A binder for this site on thiamine diphosphokinase from Bacillaceae faces a chemical problem: the surface is made mostly of beta strands, and it mixes acidic, basic and nonpolar side chains. Any polar group the binder covers gives up water and needs a new partner, while like charges brought together repel.

The target sequence: MRQESKTAKIGIVAGGPAELLADLSEYQIDFWIGCDRGALYLINNHLPLDLAIGDFDSVSSQERELIEQKAKTFIQHLVEKDETDLELAINEALKRPVCELFLFGVTGGRKDHELSSLFLLERLIDQQIKVKLIDKQNSLSMYRPGCYRLKRLNHDQKISFLSLTSLVTGLTLENFYYPLEDETIRRGDSLTISNHLIAETGYFSFDSGILIVIKTSERNA

The starting design, a 94-residue minibinder: RRRRRRGDGGDDAEREAEDRAFRRKIRRLIARFRRQLARFLAEHGSKGSPAYRALHRAQRRVIKKEMRDHLRAHDDDDDDDSNYDPEAQEFFQE

Predicted structure:
Amino acid sequence: MRQESKTAKIGIVAGGPAELLADLSEYQIDFWIGCDRGALYLINNHLPLDLAIGDFDSVSSQERELIEQKAKTFIQHLVEKDETDLELAINEALKRPVCELFLFGVTGGRKDHELSSLFLLERLIDQQIKVKLIDKQNSLSMYRPGCYRLKRLNHDQKISFLSLTSLVTGLTLENFYYPLEDETIRRGDSLTISNHLIAETGYFSFDSGILIVIKTSERNA
Amino acid sequence: RRRRRRGDGGDDAEREAEDRAFRRKIRRLIARFRRQLARFLAEHGSKGSPAYRALHRAQRRVIKKEMRDHLRAHDDDDDDDSNYDPEAQEFFQE
């Protein structure tokens, strides 16, 4: 047992629209969790279903039987609970030595679920776990104050900086088309949206607040 | 009988030593900066003063520069956060 280090990369797939789902096979994941219909997404993509969790009220009896057959661990809970299926999946992930948590299938459906997922990320970064919310076009991360490096993946990638807290102070962007030095941005500001790197590597840093960074790729179809 | 890649073991040890030296440097800076802030408070009595805020901001810039320089000096294949340091983050929020 490795109590002193967190080394696991854990992926959680929720039941958002399949057409917005990222290519799950591109991610090196040590443990896959499927929530409700998200369990079927893992099965259909020929990925391990290490844990299936949810109330499974949105899948057919045949689909539920397939999930139960394929899952290494199957947890069904009551339809009406205080926690969402995603919260329960995250709690299961936190029982493991997780260092990075990837959330898939949480966008594109109901806006209340999507926003709730965003606020759940905030709780996780307080536990020093790197968290990413990923869909077909977007990778969203949250950061505590510090200095960070980003690599340019392609020339069409846009990178947006948003404050989750009322303020983010000391924001400094290096090697971006729109650079910044020691700037304060407020929640709701749009000045820092749709930036891009002008070198292979860029740097950002800030002094206080919680910063959202979204990498967005151009639509292909 | 085991055949280990000797270079990998040596490179890992060198990188770990560099990271430990960097963390020690950051901790020394933080300790010095905390003493400067404590002296300032004893003399002026308020964290809300513009002078206190300017001093703390200057100190944060020094630490951020050191962290950035460490990131820049190392060849990394991913975009990990590299310079998360709990003491530095705690200091930034003081």

All structures and outcomes here are computed, and no affinity has been measured. Each round alters the incumbent, the best design so far, and is judged against it. At the outset, the binder's second helix lies across target C147 and Y203, followed by an aspartate-rich loop near target K151.

Round 1. True or false: with D78Q, the binder is predicted to bind less well than the incumbent.

Prediction: False; it binds about as well, and the incumbent stays. Binder D78, in the loop, only grazes target K151, whereas Q78 hydrogen-bonds to target R149 through its backbone. Binder D79 and D80 also gain hydrogen bonds, to no net benefit.

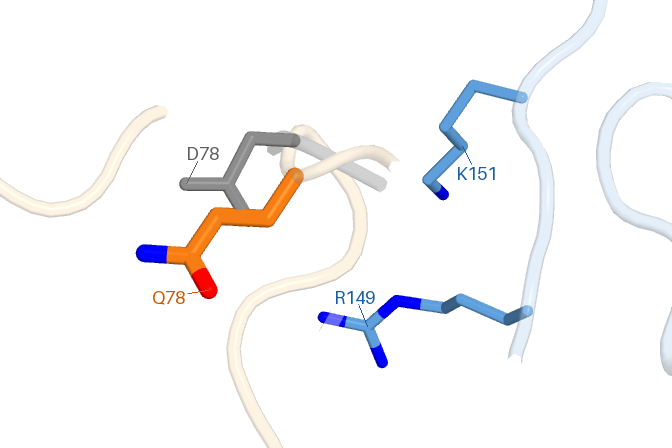
D78Q is shown with target R149 and K151, the old side chain in gray, the new one in orange and the target's residues in blue. Here and below, any dashes link polar atoms that lie close in one sampled model; some don't hold up in repeat predictions, and the text doesn't count them.

Round 2. Does D76P make the modelled binder–target association less stable?

Prediction: Yes, it becomes less stable, and the change is dropped. Binder D76 has no lasting target contact, yet proline leaves no reliable pose. Its ring restricts the backbone and removes an amide hydrogen, which may deny the loop a shape it needs.

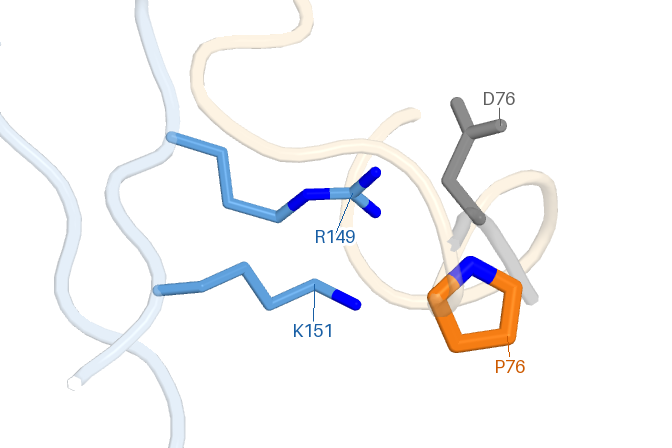
D76P is shown with target R149 and K151.

Round 3. Is D77E likely to make the binder stickier toward the target?

Prediction: No, stickiness is likely unchanged, so the incumbent stays. The backbone of binder D77 hydrogen-bonds to target K151, which the longer E77 merely brushes. That bond appears dispensable here.

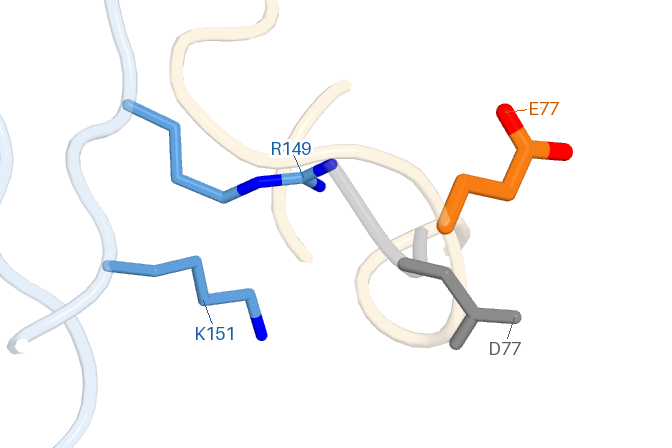
D77E is shown with target R149 and K151.

Round 4. True or false: with D79N and D80L, predicted binding falls below the incumbent's.

Prediction: False; it binds better, and both changes are kept. Both aspartates only skim the target. N79 has no steady contact, but L80, in the binder's short strand, gains a backbone hydrogen bond to target R149, as do binder D75 and D77. Less crowded negative charge may let this segment settle, though neither change is tested alone.

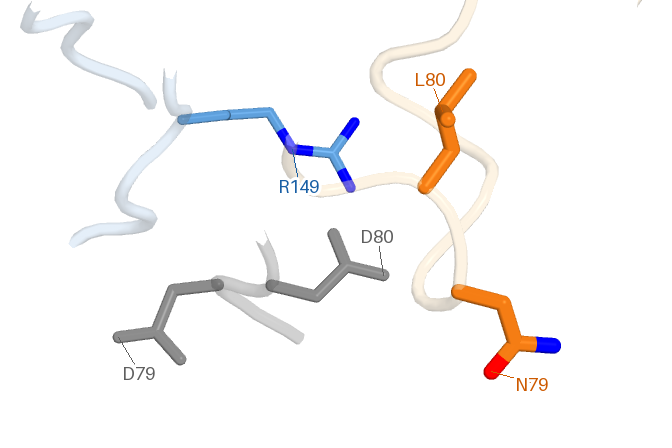
D80L and D79N are shown with target R149, the old binder laid onto the new pose.

Round 5. Do R72V, D77Q, Q89N and Q93R make the modelled association less stable?

Prediction: Yes, far less stable, and all are dropped. In the incumbent, R72 pairs with target E174 and rests on Y203, while D77 hydrogen-bonds to target R149. In the binder's third helix, Q89 meets target R144 and P145, and Q93 is peripheral. No dependable pose remains. Valine cannot replace the arginine's salt bridge, but blame cannot be assigned to one change.

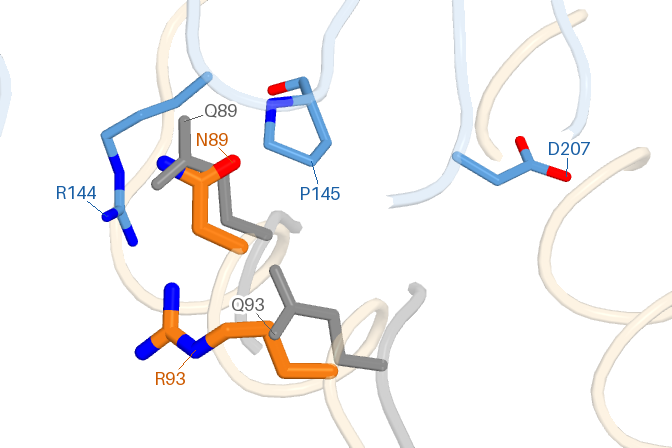
Q89N and Q93R are shown with target R144, P145 and D207.

Round 6. Is R61K likely to make the binder stickier?

Prediction: Yes, likely stickier, and K61 is kept. This second-helix position stays positive, but its salt bridge moves from target D182 to E181. Lysine may fit the acidic pair better. Other contacts disappear, including binder R72's bridge to target E174, so the contacts do not fully explain the gain.

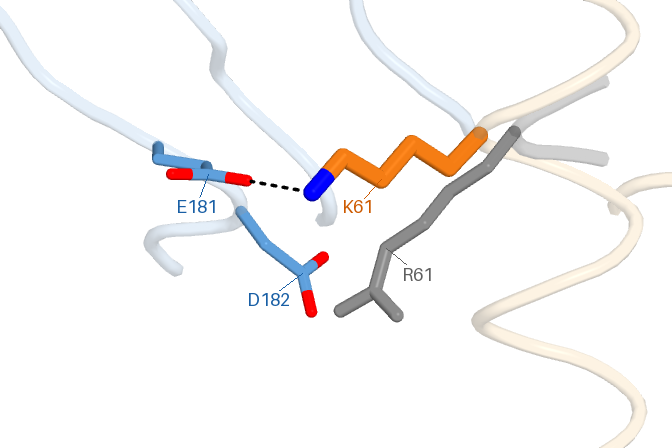
R61K is shown with target E181 and D182.

Round 7. True or false: with D76P on this incumbent, predicted binding is weaker.

Prediction: True, it binds far less well, and the change is dropped. Again the aspartate has no steady contact, and again proline leaves the pose uncertain. The repeat suggests a backbone requirement in the loop.

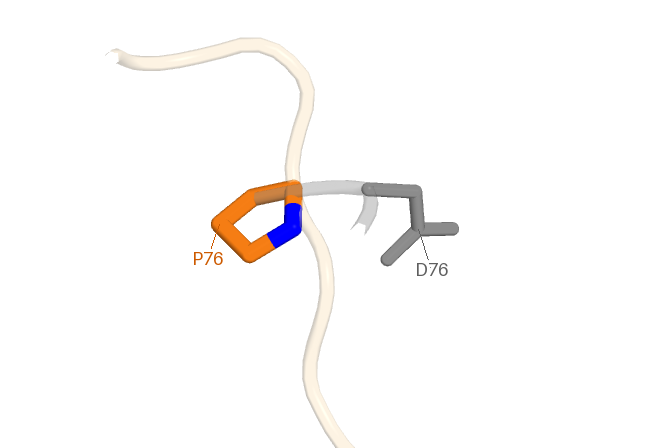
D76P is shown, with no target residue close enough to be drawn.

Round 8. Do R23H and H74V make the modelled association less stable?

Prediction: Yes, much less stable, and neither is kept. Position 23, in the first helix, has no steady contact before or after. In the loop, V74 loses the backbone hydrogen bond that H74 makes to target R149. Binder L71 gains one, but D75 loses its bonds to target R149, K151 and T201. Branched valine may distort the loop, though R23H could also contribute.

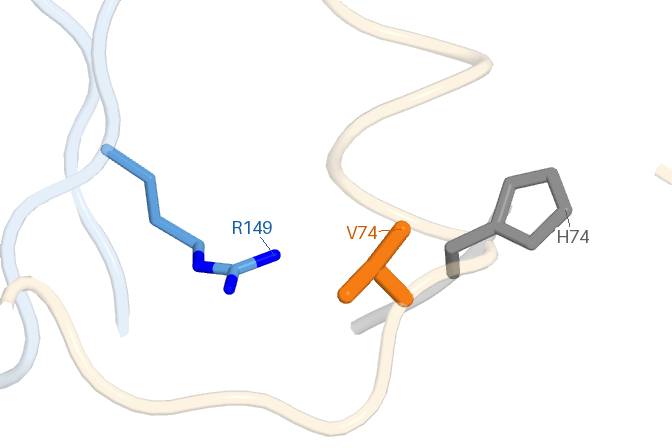
H74V is shown with target R149.

Round 9. Is H74Y likely to make the binder stickier?

Prediction: No, likely less sticky, so the incumbent stays. Tyrosine preserves the backbone hydrogen bond to target R149, binder L71 adds another, and binder R72 regains target E174. These contacts do not account for the decline.

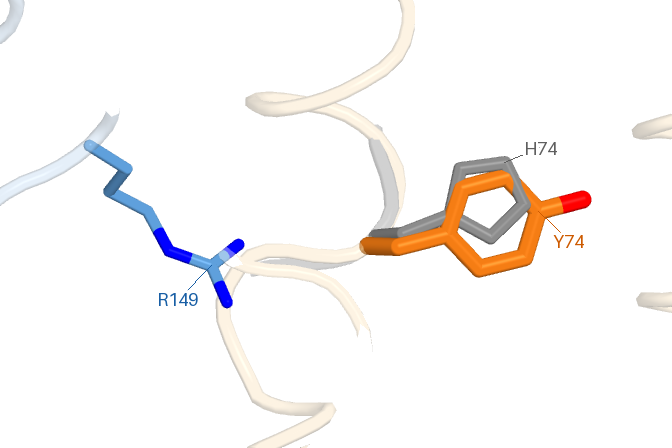
H74Y is shown with target R149.

Round 10. True or false: with R57D, the binder is predicted to bind less well.

Prediction: True, it binds less well, and R57 stays. This second-helix arginine forms a salt bridge with target D182. Aspartate puts a negative charge there instead, and binder K61 also loses its bridge to target E181. Repulsion is the likely cause.

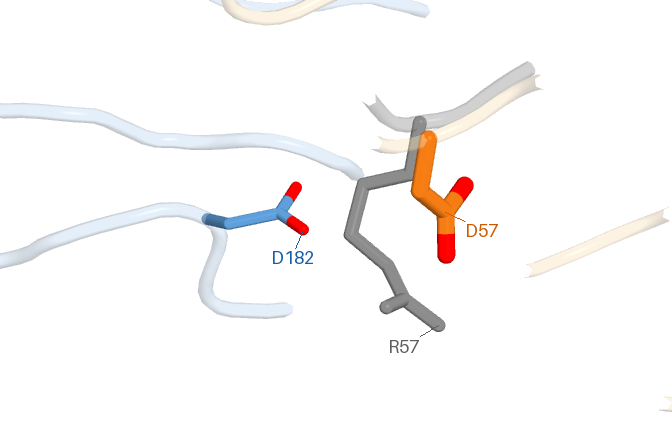
R57D is shown with target D182.

Round 11. Do D81E and S82L make the modelled association less stable?

Prediction: No, it becomes more stable, and both are kept. In the binder's strand, D81 has a salt bridge to target K130 and backbone pairing with R149; E81 instead lies against K130 and Y148. Position 82 trades contact with target Y148 for a backbone-to-backbone hydrogen bond with C147. Leucine favors strands more than serine does and may support this pairing, but the credit is shared.

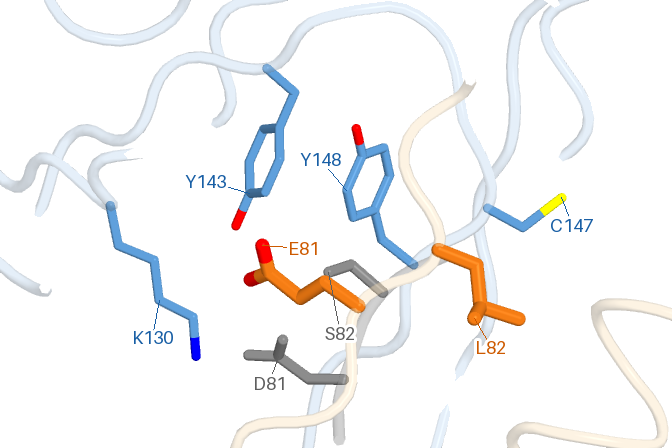
D81E and S82L are shown with target K130, Y143, C147 and Y148, the old binder laid onto the new pose.

Round 12. Is R68I likely to make the binder stickier?

Prediction: Yes, likely stickier, and I68 is kept. In the second helix, R68 bridges to target E174 and leans on Y203. Isoleucine nestles against target C147 and Y203, while binder R72 takes over the bridge and also touches Y203. The gain plausibly comes from covering a nonpolar patch while keeping E174 paired.

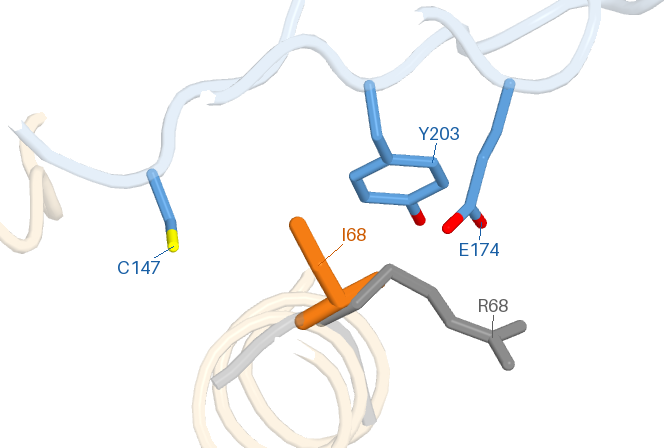
R68I is shown with target C147, E174 and Y203.

Round 13. True or false: with F92L, predicted binding is weaker than the incumbent's.

Prediction: True, it is weaker, and F92 stays. This third-helix ring rests against target D207, which leucine scarcely reaches. The pose shifts, and despite new contacts elsewhere, binder N79 and E81 lose touch with target K130. The broad ring may help seat the binder.

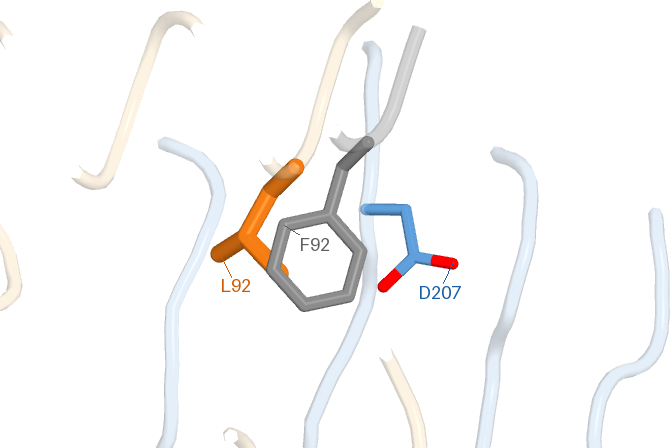
F92L is shown with target D207.

Round 14. Do R60A, M67E, L71Q and Y84W make the modelled association less stable?

Prediction: Yes, far less stable, and all are dropped. Binder R60 bridges to target D182 and D207, M67 covers C147, and L71 covers C147, Y148 and Y203. None of their replacements holds a contact, and the pose moves. W84 retains the tyrosine's contacts with target P145 through C147 and adds a hydrogen bond to the F206 backbone. The second-helix changes are thus the likelier culprits, since they remove a complementary charge and make a nonpolar face polar.

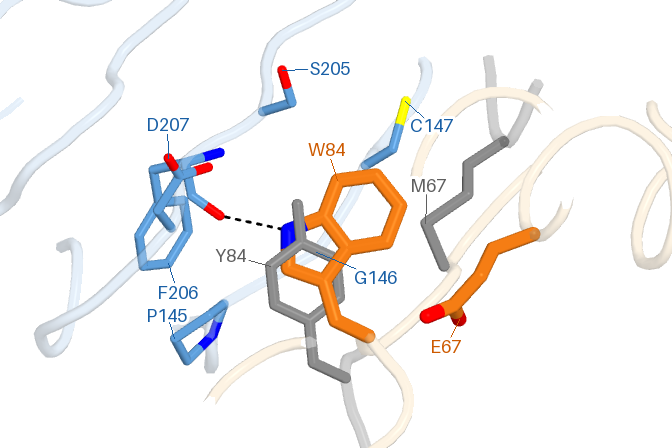
Y84W and M67E are shown with target P145, G146, C147, S205, F206 and D207.

Round 15. Are M67L, L71A, E81D and F92I likely to make the binder stickier?

Prediction: No, likely less sticky, so none is kept. L67 still touches target C147, and I92 still touches D207. However, A71 retains only its backbone bond to target R149, giving up the leucine's nonpolar contacts, and D81 keeps Y148 but loses K130. Shorter side chains probably cover too little, though no change is isolated.

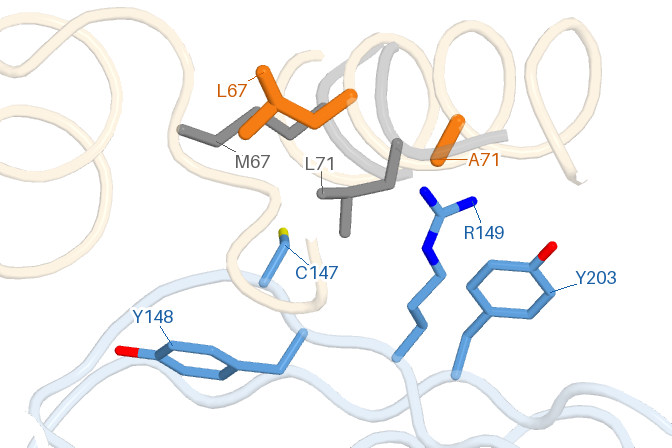
L71A and M67L are shown with target C147, Y148, R149 and Y203.

Round 16. True or false: with H74Y, N79D, N83P and Q93T, predicted binding is weaker.

Prediction: False; it binds better, and all are kept. Y74 maintains the backbone bond to target R149, P83 touches Y148 as asparagine does, and T93 loosens contact with S208. The restored D79 exchanges asparagine's hydrogen bonds to target K130 for contact with L150, a bond to the K151 backbone and a salt bridge with K215. Binder D76 now pairs with target R149. Better charge matching may explain the gain, but no change earns sole credit, and H74Y alone is unfavorable in round 9.

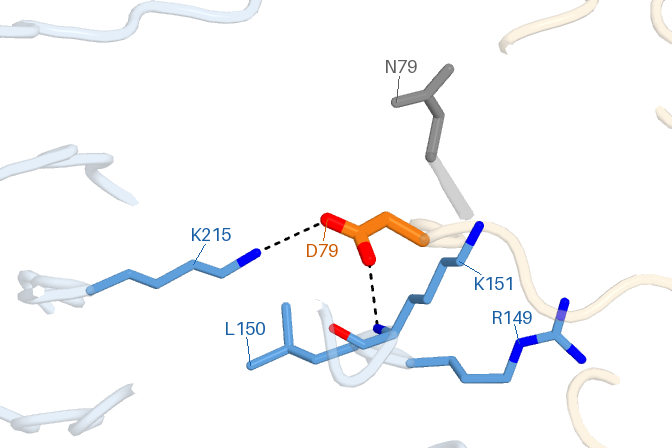
N79D is shown with target R149, L150, K151 and K215, the old binder laid onto the new pose.

Round 17. Do K64Q and L80Q make the modelled association less stable?

Prediction: Yes, it becomes less stable, and both are dropped. Binder K64, in the second helix, touches target C147 and S205, hydrogen-bonds to the G170 backbone and bridges to D207. Neutral Q64 keeps only the C147 contact and a hydrogen bond to D207. Q80 preserves the leucine's contacts with target R149, so the missing lysine is the likelier cause.

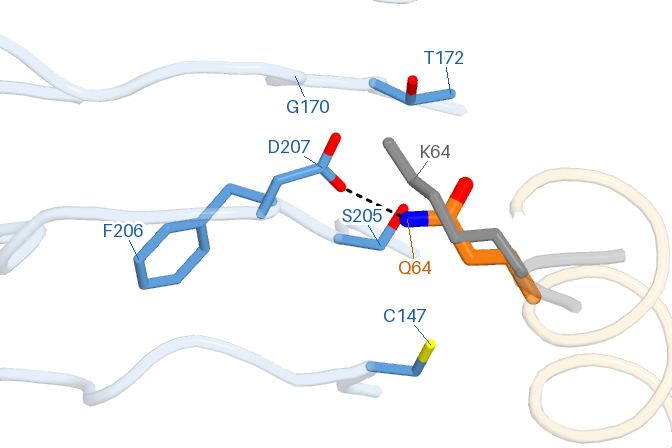
K64Q is shown with target C147, G170, T172, S205, F206 and D207.

Round 18. Is D78E likely to make the binder stickier?

Prediction: No, likely unchanged, and the incumbent stays. Glutamate keeps the backbone hydrogen bond to target R149 and adds a salt bridge with K151. A bridge from a flexible loop may barely repay the water it displaces.

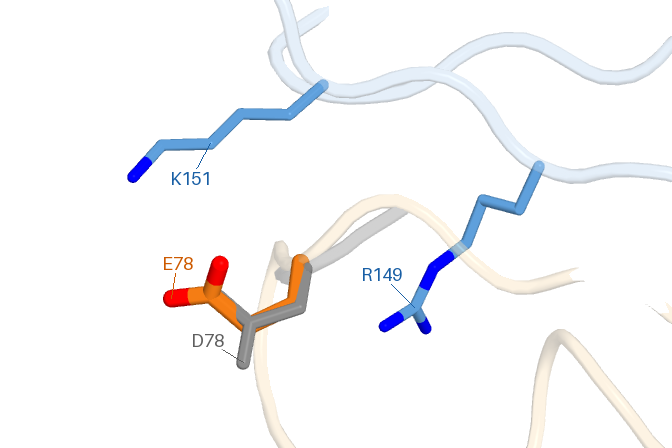
D78E is shown with target R149 and K151.

The best design comes from round 16. It has a confidently modelled interface and is predicted to bind far better than the start, carrying R61K, R68I, H74Y, D80L, D81E, S82L, N83P and Q93T.

Its sequence: RRRRRRGDGGDDAEREAEDRAFRRKIRRLIARFRRQLARFLAEHGSKGSPAYRALHRAQRKVIKKEMIDHLRAYDDDDDLELPYDPEAQEFFTE

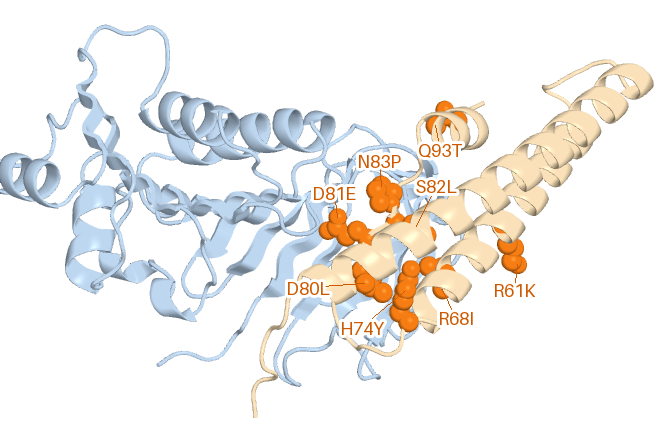
The final complex is shown with the target in pale blue, the binder in pale orange and the side chains that differ from the start as orange spheres.

The predictions favor a binder that matches this surface patch by patch. Nonpolar side chains at binder positions 67, 68 and 71 cover target C147, Y148 and Y203. Positive ones surround them: binder R57 meets target D182, K61 meets E181, R60 and K64 meet D207, and R72 meets E174. An acidic loop faces target R149, K151 and K215. Binder L80, L82 and Y84 pair their backbones with target R149, C147 and P145, and an aromatic ring at binder 92 rests against target D207.

The predictions argue against proline at binder 76, an acid at 57 and leucine at 92. Less certainly, since these come in combination, they disfavor valine at 74, loss of charge at 60, 64 or 72, and polar or undersized residues on the nonpolar face. The conservative swaps tried alone at 77 and 78 make little predicted difference, even when they add a contact.